Minibinder design against an Anisakis simplex PABS domain-containing protein

A phenylalanine on a helix near the target's N-terminus stood out at this site, ringed by hydrophobic side chains from the starting binder. The target was a PABS domain-containing protein from Anisakis simplex, possibly a single domain of it, and the binder was a 65-residue, three-helix miniprotein. All structures and binding effects were computed with a model, and none was measured.

Target sequence: MDITVAERDPVVKDIAKKWFGVKENNRYRIFIKDGVTVLKERMQQNQNFDVVILDSCYFGYEDAICCPTKPYLDESNIRLIRDTLSPNGIMAANMYALRDHDESFKTVINAYKNVFETCLVLDVMLEANKILVCYKRKIEHEDKEKEKIDKAIENIKVQFSLDFWDKY

Starting binder: MSEKEIILVILIMQFSTKIAKTDGYKEKILKIAKKIKEKAEKNGIDPNIFLYLFAKSFVRGEKKR

Predicted complex (target, then binder):
């Protein structure tokens, strides 16, 4: 597994290493850089990602949509994510809204569906945030794909004894 | 990244966001992250990305702007 992290906040990197024991090596690296910049650099190097995880959030109250942040609602940047993915690649994004939840999620979902062939919305914990999963390729039977993911989630919850999620 | 690892990332991303909004979240996140690290290691899975997600939520819960 080869992971590149783009993190703008050096405090997050410091806490991850000092308090949580994250260790950088030749297969796991954290760059203090804007995520769009990292994606552009990889495109220029003709390098692809198999998976893009988007967890970019801002909780300043000015905006109804906290995750993803505004740059990742811009069509050109969404296209950059898609173009950086390998042909069978996926993107998973944290979606969180402070207010106008249905409208806010619809805005994010529509922005990504304009670019990606297929997007699914996961709401595993029935919480305020949801996970958007988008595929570079077309998924012929979206309902079946969602059922597959839901089943895989339940299997992982059992295997890792994650039943404590249910107490929240 | 394997399917199992992707599913864990998804679960942790949603769960850590929830916990960061609760009272006493810092101690909860540290405890849960330790438990996830142990489970990942027992299953031969590199815990770095999972621990990073918890660290991000730890810091995110402090920031009000």
């Amino acid at each position: 597994m080869d992971i590149t992290v783009a993190e703008r906040d050096p405090v997050v990197k410091d806490i991850a290493k000092k308090w949580f024991g994250v260790k950088e090596n030749n297969r796991y690296r954290i760059f203090i850089k804007d995520g769009v910049t990292v994606l552009k650099e990889r495109m220029q190097q003709n390098q692809n990602f198999d998976v893009v995880i988007l967890d970019s959030c801002y909780f300043g109250y000015e905006d109804a949509i906290c995750c993803p942040t505004k740059p990742y609602l811009d069509e050109s940047n969404i296209r950059l994510i898609r173009d950086t993915l390998s042909p069978n690649g996926i993107m998973a994004a944290n979606m969180y809204a402070l207010r106008d939840h249905d409208e806010s999620f619809k805005t994010v979902i529509n922005a990504y569906k304009n670019v990606f062939e297929t997007c699914l919305v996961l709401d595993v914990m029935l919480e305020a945030n949801k996970i958007l999963v988008c595929y570079k390729r077309k998924i012929e039977h979206e309902d079946k794909e969602k059922e597959k993911i839901d089943k895989a989630i339940e299997n992982i919850k059992v295997q890792f004894s994650l039943d404590f999620w249910d107490k929240y | 990244m394997s399917e199992k690892e992707i599913i864990l990332v998804i679960l942790i991303m949603q769960f850590s966001t929830k916990i960061a909004k609760t009272d006493g979240y810092k101690e909860k996140i540290l405890k849960i992250a330790k438990k996830i690290k142990e489970k990942a290691e027992k299953n031969g899975i590199d815990p770095n990305i999972f621990l990073y997600l918890f660290a991000k939520s730890f810091v995110r819960g402090e920031k009000k702007r």

That phenylalanine, target Phe20, met the binder's second and third helices. The first helix ran along the target's strands and toward its C-terminal end. Each trial made one or more swaps in the template, meaning the best binder so far, and was compared with it.

Trial 1. Together, I6F and Y52H likely favored complex formation. In the first helix, Ile6 had touched target Val51 and Ile90, and the larger Phe also reached Ile53, Ala92 and Val133 on the same hydrophobic strands. In the third helix, His52 gave up the tyrosine's packing against target Glu7 and Val12, but kept a hydrogen bond to Glu7 and added one to Tyr28. Either fuller packing or the extra polar bond could have helped. Both swaps entered the template.

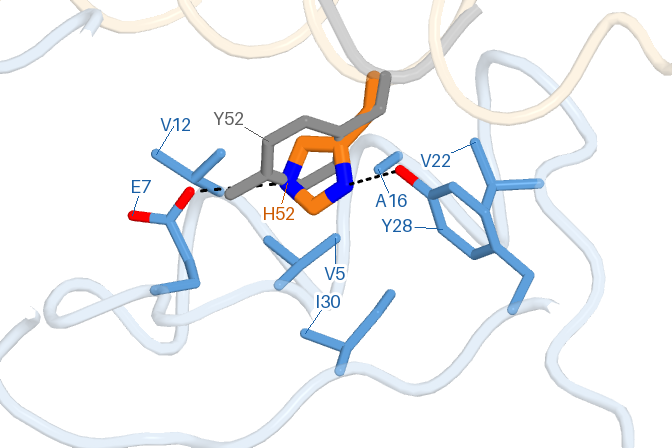
Y52H beside target Glu7, Val12 and Tyr28, with the old side chain gray, the new one orange and target residues blue. Here and below, any dashes link polar atoms that lie close in one sampled model; the text goes by what most predictions agree on, which may be fewer bonds.

Trial 2. Basically, F15K pushed predicted binding neither up nor down. Phe15, in the first helix, had rested against target Met125, Trp165 and Tyr168. Lysine lost Tyr168, but kept the other two and hydrogen-bonded to the Trp165 backbone. Its long carbon chain and polar tip apparently made a fair trade for the ring. The template was unchanged.

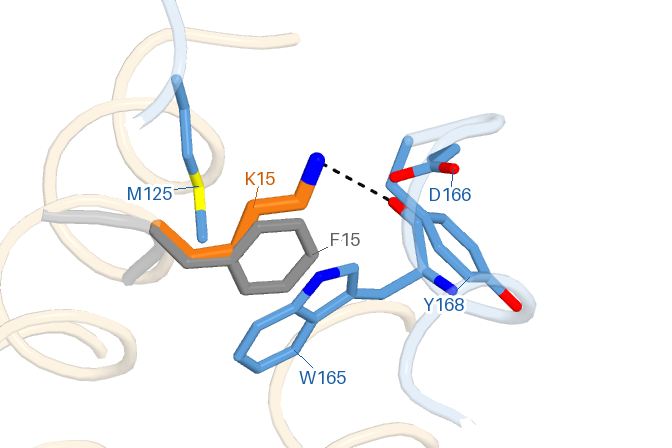
F15K near target Met125, Trp165 and Tyr168.

Trial 3. With I7L and K28F, the modelled binder appeared to bind less tightly. Leu7, in the first helix, touched the same target residues as Ile7: Ala152, Ile153 and Ile156. In the second helix, Phe28 added target Phe164 to the lysine's contact with Tyr168, while binder Phe15 and Ile19 lost hold of Tyr168. The new ring may have disturbed that corner, though a poorer leucine fit was also possible. Neither swap was kept.

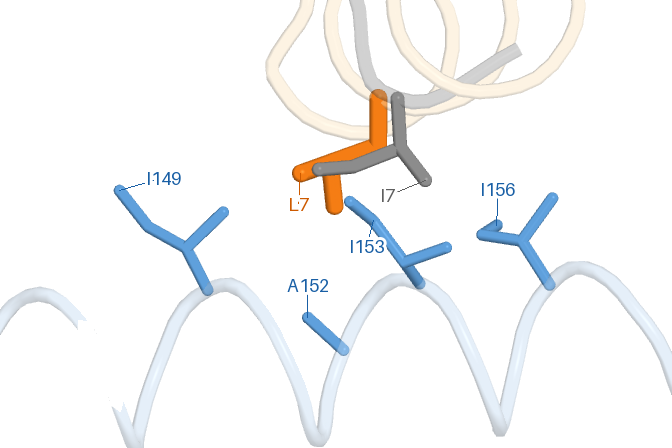
I7L against target Ala152, Ile153 and Ile156.

Trial 4. For I12M, the predicted call was reduced binding. This first-helix position had only grazed target Trp165 as isoleucine, and only grazed Leu162 as methionine, so its own contacts explained little. Farther away, binder Lys56 lost its salt bridge to target Glu7, and binder Arg60 lost a hydrogen bond to the target Asp55 backbone. The flexible methionine may have altered how the helices sat together. Ile12 stayed.

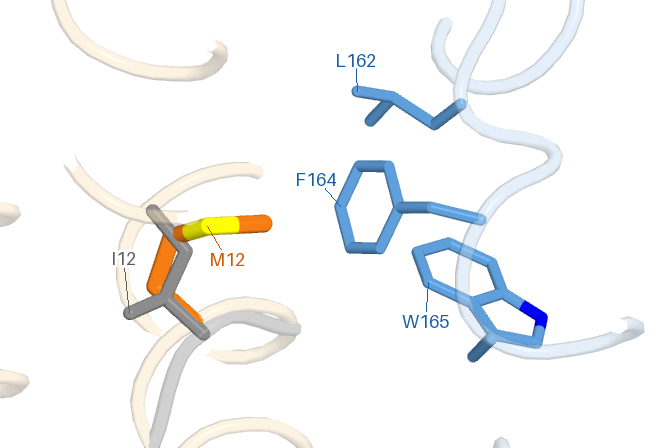
I12M near target Leu162, Phe164 and Trp165.

Trial 5. After N48M, the complex was predicted to hold as well as before. Asn48, early in the third helix, had lain against target Val22 and Tyr28 and hydrogen-bonded to the Lys23 backbone. Methionine could not make that bond but packed against all three residues, which perhaps compensated. The template kept Asn48.

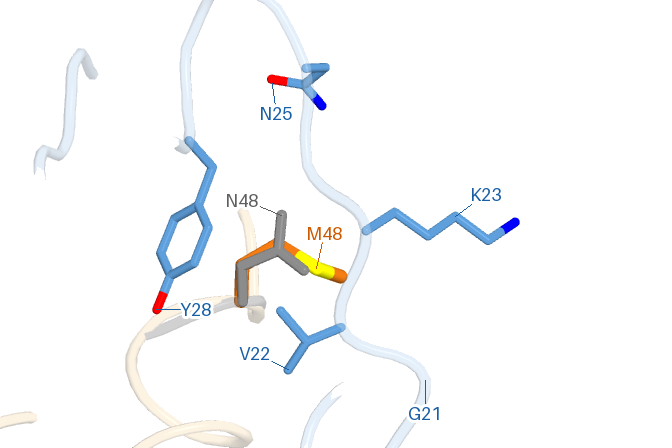
N48M beside target Val22, Lys23 and Tyr28.

Trial 6. By the model's reckoning, the variant with L11S, A40Q and L53R was a far weaker binder than the template. Leu11, in the first helix, had packed against target Val124 and Ile153, whereas the small, polar serine found no lasting partner. Gln40, in the second helix, bonded to the backbone of target Phe160, which alanine had only brushed. In the third helix, Arg53 turned a packing contact with target Asp55 into a salt bridge. The whole binder also shifted. Lost hydrophobic packing at position 11 was a plausible cause, but was not isolated. All three swaps were dropped.

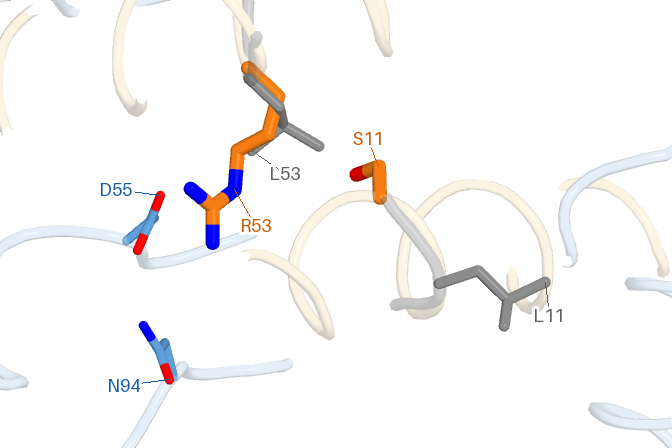
L11S and L53R with target Asp55 and Asn94, the old binder superimposed on the new pose.

Trial 7. The pair M13V and H52F likely disfavored complex formation. Met13 had stretched from the first helix to target Ile53, Asp55, Ala92, Ala93, Asn94 and Ile131, and the shorter valine retained only the last two. Phe52 packed much as the original tyrosine had, but could not hydrogen-bond to target Glu7 or Tyr28. Lost reach, lost polar bonds or both may have been responsible. The template was unchanged.

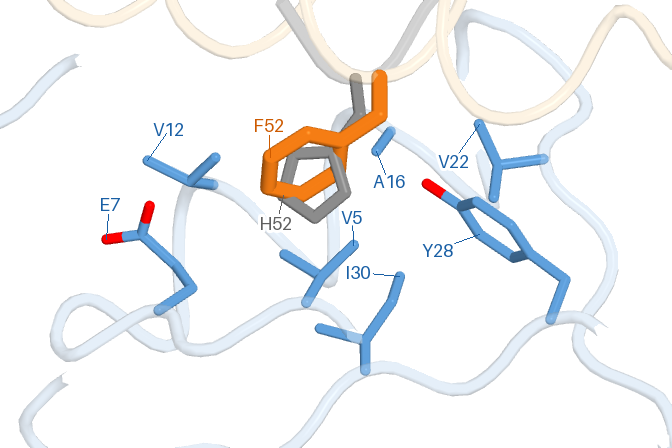
H52F among target Val5, Glu7, Ala16, Tyr28 and Ile30.

Trial 8. Basically, F6L with I32F left predicted binding where it was. Leu6 kept only target Ile90 from the phenylalanine's broad patch. Phe32, in the second helix, touched target Phe164 and Tyr168, just as isoleucine had. Either the ring at position 6 mattered less than its contacts suggested, or the second swap offset its loss. Neither was carried forward.

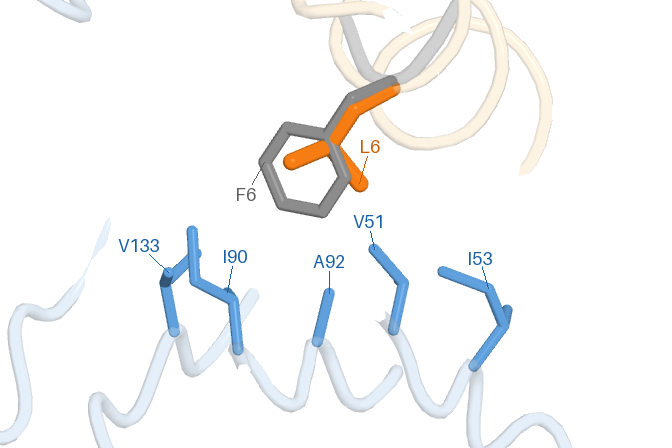
F6L facing target Val51, Ile53, Ile90, Ala92 and Val133.

Trial 9. With M1A, the binder appeared in the model to bind far less tightly. Its N-terminal methionine had packed against the target's own Met1 and Val51, while alanine made no lasting contact. Binder Met13 also lost target Ala92 and Ala93. The long side chain may have anchored this end of the binder, although the drop was large for so little lost packing. Methionine stayed.

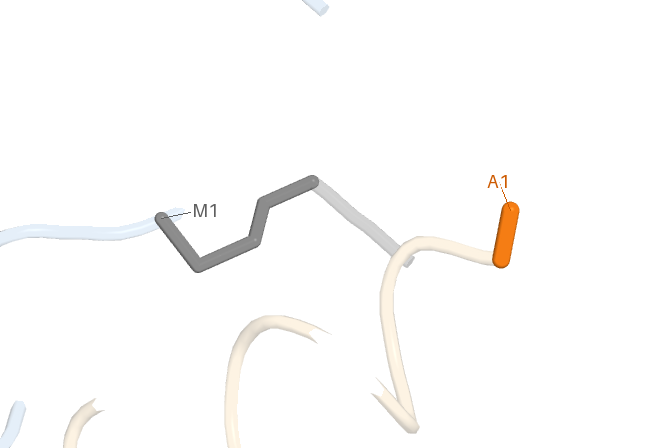
M1A with the old binder superimposed on the new pose and no target residue near enough to draw.

Trial 10. For L11M, F15K and K31D together, the predicted call was enhanced binding. Met11 gave up target Val124, kept Ile153 and gained Ile156, Lys157 and Trp165, as suited a long, flexible hydrophobic chain. Lys15 lost the phenylalanine's contact with target Met125, but hydrogen-bonded to the backbones of Trp165 and Tyr168. In the second helix, Asp31 packed against and hydrogen-bonded to target Tyr168, where lysine had lacked a steady partner. Because F15K alone had been neutral, the gain probably involved one or both of the other swaps. All three entered the template.

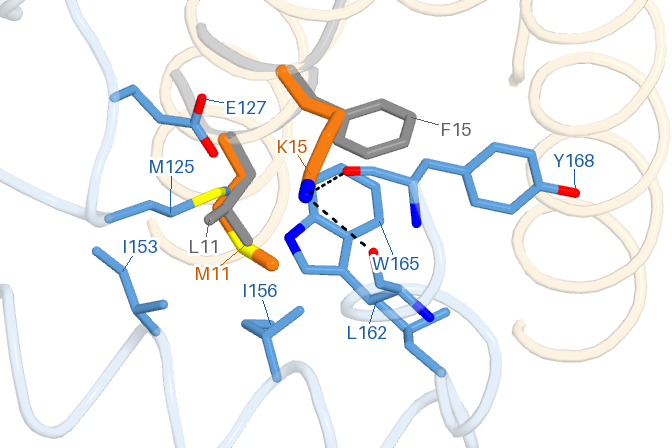
L11M and F15K near target Ile153, Ile156, Trp165 and Tyr168.

Trial 11. Following I32L, the modelled complex stayed about as strong as before. Both side chains lay against target Phe164, Trp165 and Tyr168, so this aromatic cluster seemed indifferent to where the chain branched. Binder Lys39 lost a hydrogen bond to the target Ser161 backbone at no evident cost. Ile32 was retained.

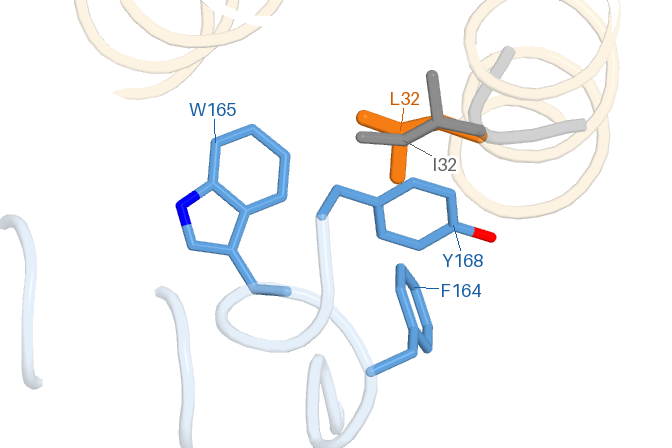
I32L against target Phe164, Trp165 and Tyr168.

Trial 12. By the model's reckoning, the K64M variant was a stronger binder than the template. At the end of the third helix, Lys64 had packed against target Phe59 and hydrogen-bonded to its backbone. Methionine gave up that bond but touched both Phe59 and Tyr96. An uncharged, sulfur-containing chain probably suited these aromatic rings better than a charged one. The swap joined the template.

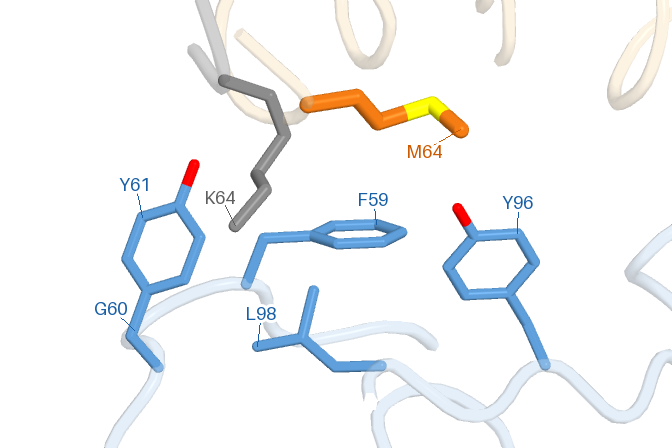
K64M beside target Phe59 and Tyr96.

Trial 13. D46S likely left complex formation unaffected. Asp46, in the loop before the third helix, had only skimmed target Met1, and serine had no regular contact. The negative charge seemed to contribute little at this edge. The template kept Asp46.

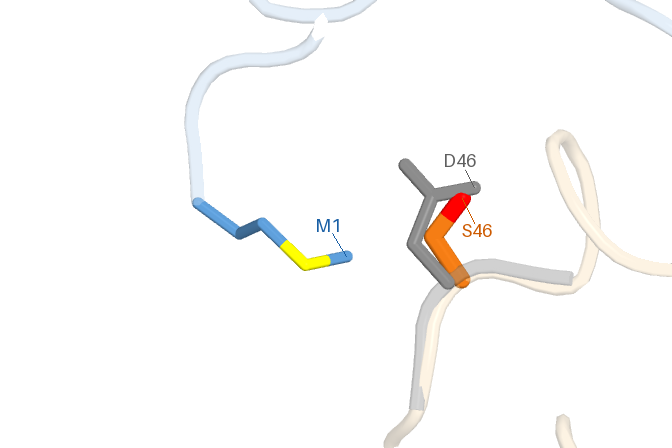
D46S near target Met1.

Trial 14. Basically, F6I, K21E and L51Q pushed predicted binding nowhere. Ile6 fell back to target Val51 and Ile90. In the first helix, Glu21 packed against and hydrogen-bonded to target Tyr96 as lysine had, despite the reversed charge. In the third, Gln51 preserved leucine's contact with target Phe20. Losing Phe6 had again shown no net cost, hinting that His52 mattered more in trial 1, though neither was tested alone. No swap was kept.

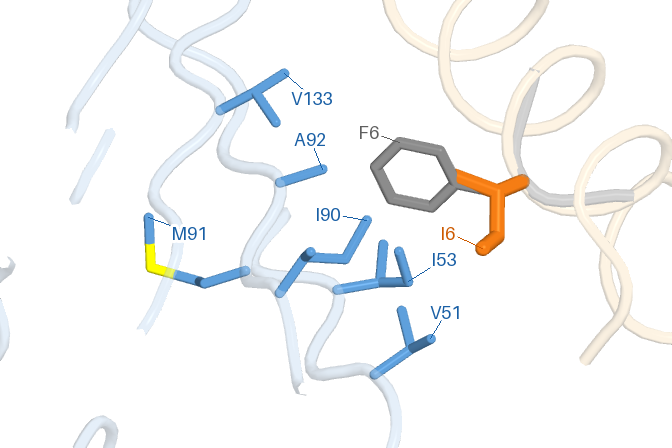
F6I facing target Val51, Ile53, Ile90, Ala92 and Val133.

Trial 15. With E5I, the modelled binder appeared to bind just as tightly. Glutamate and isoleucine, early in the first helix, both touched only target Met1. The more hydrophobic side chain found no new partner, which may be why it brought no gain. Glu5 stayed.

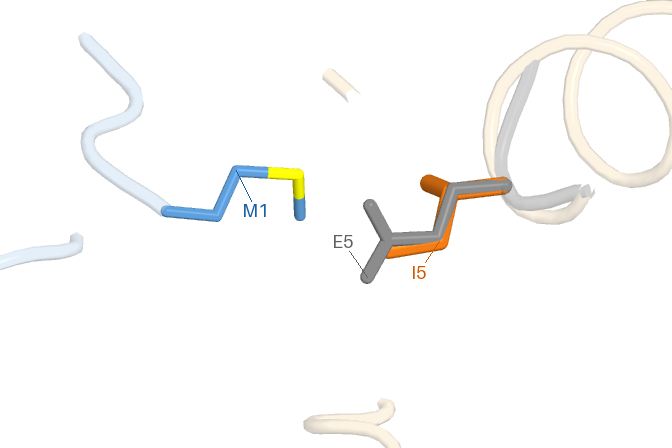
E5I next to target Met1.

Trial 16. For E3D, K21R and N48Q, the predicted call was no real change in binding. In the first helix, Asp3 lost glutamate's glancing contact with target Lys148, while Arg21 kept the hydrogen bond to Tyr96 and also reached Ala128. Gln48 preserved asparagine's contacts and added packing against target Lys23. These conservative swaps seemed to leave the useful chemistry in place, and none was adopted.

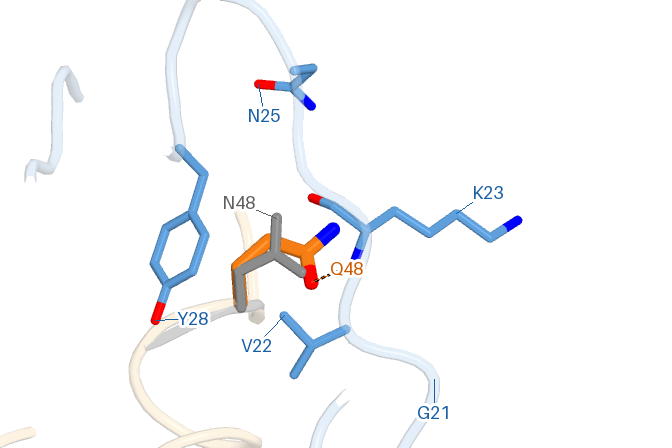
N48Q beside target Val22, Lys23 and Tyr28.

The best design was the template from trial 12, carrying I6F, L11M, F15K, K31D, Y52H and K64M. It was predicted to bind far better than the starting binder, and its modelled interface was confident.

Final binder: MSEKEFILVIMIMQKSTKIAKTDGYKEKILDIAKKIKEKAEKNGIDPNIFLHLFAKSFVRGEKMR

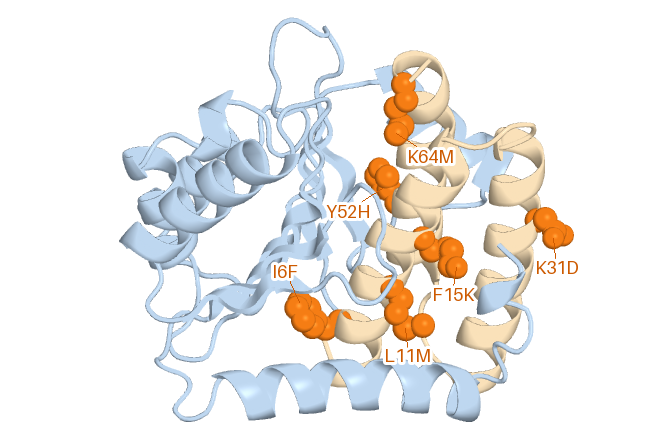
The final complex, with the target pale blue, the binder pale orange and side chains differing from the start as orange spheres.

The predictions favored methionine at both ends of the binder: position 1 against target Met1 and Val51, and position 64 against target Phe59 and Tyr96. Evidence from combined swaps also pointed to long hydrophobic chains at binder position 11, facing target Ile153 and Trp165, and at position 13, facing target Ile53 and Ile131. It likewise suggested a hydrogen-bonding ring at position 52 for target Glu7 and Tyr28, and a polar partner at position 31 for target Tyr168. Binder Ile29, Leu30, Ala33, Phe54, Ala55 and Phe58 covered target Phe20 in both the starting and final designs, but were never varied.

The model tolerated several hydrophobic side chains at binder positions 6 and 32, either charge at 21, and substitutions at 5, 15, 46 and 48. It disfavored alanine at position 1, methionine at 12, and the combinations that shortened position 11 or 13 or paired Leu7 with Phe28.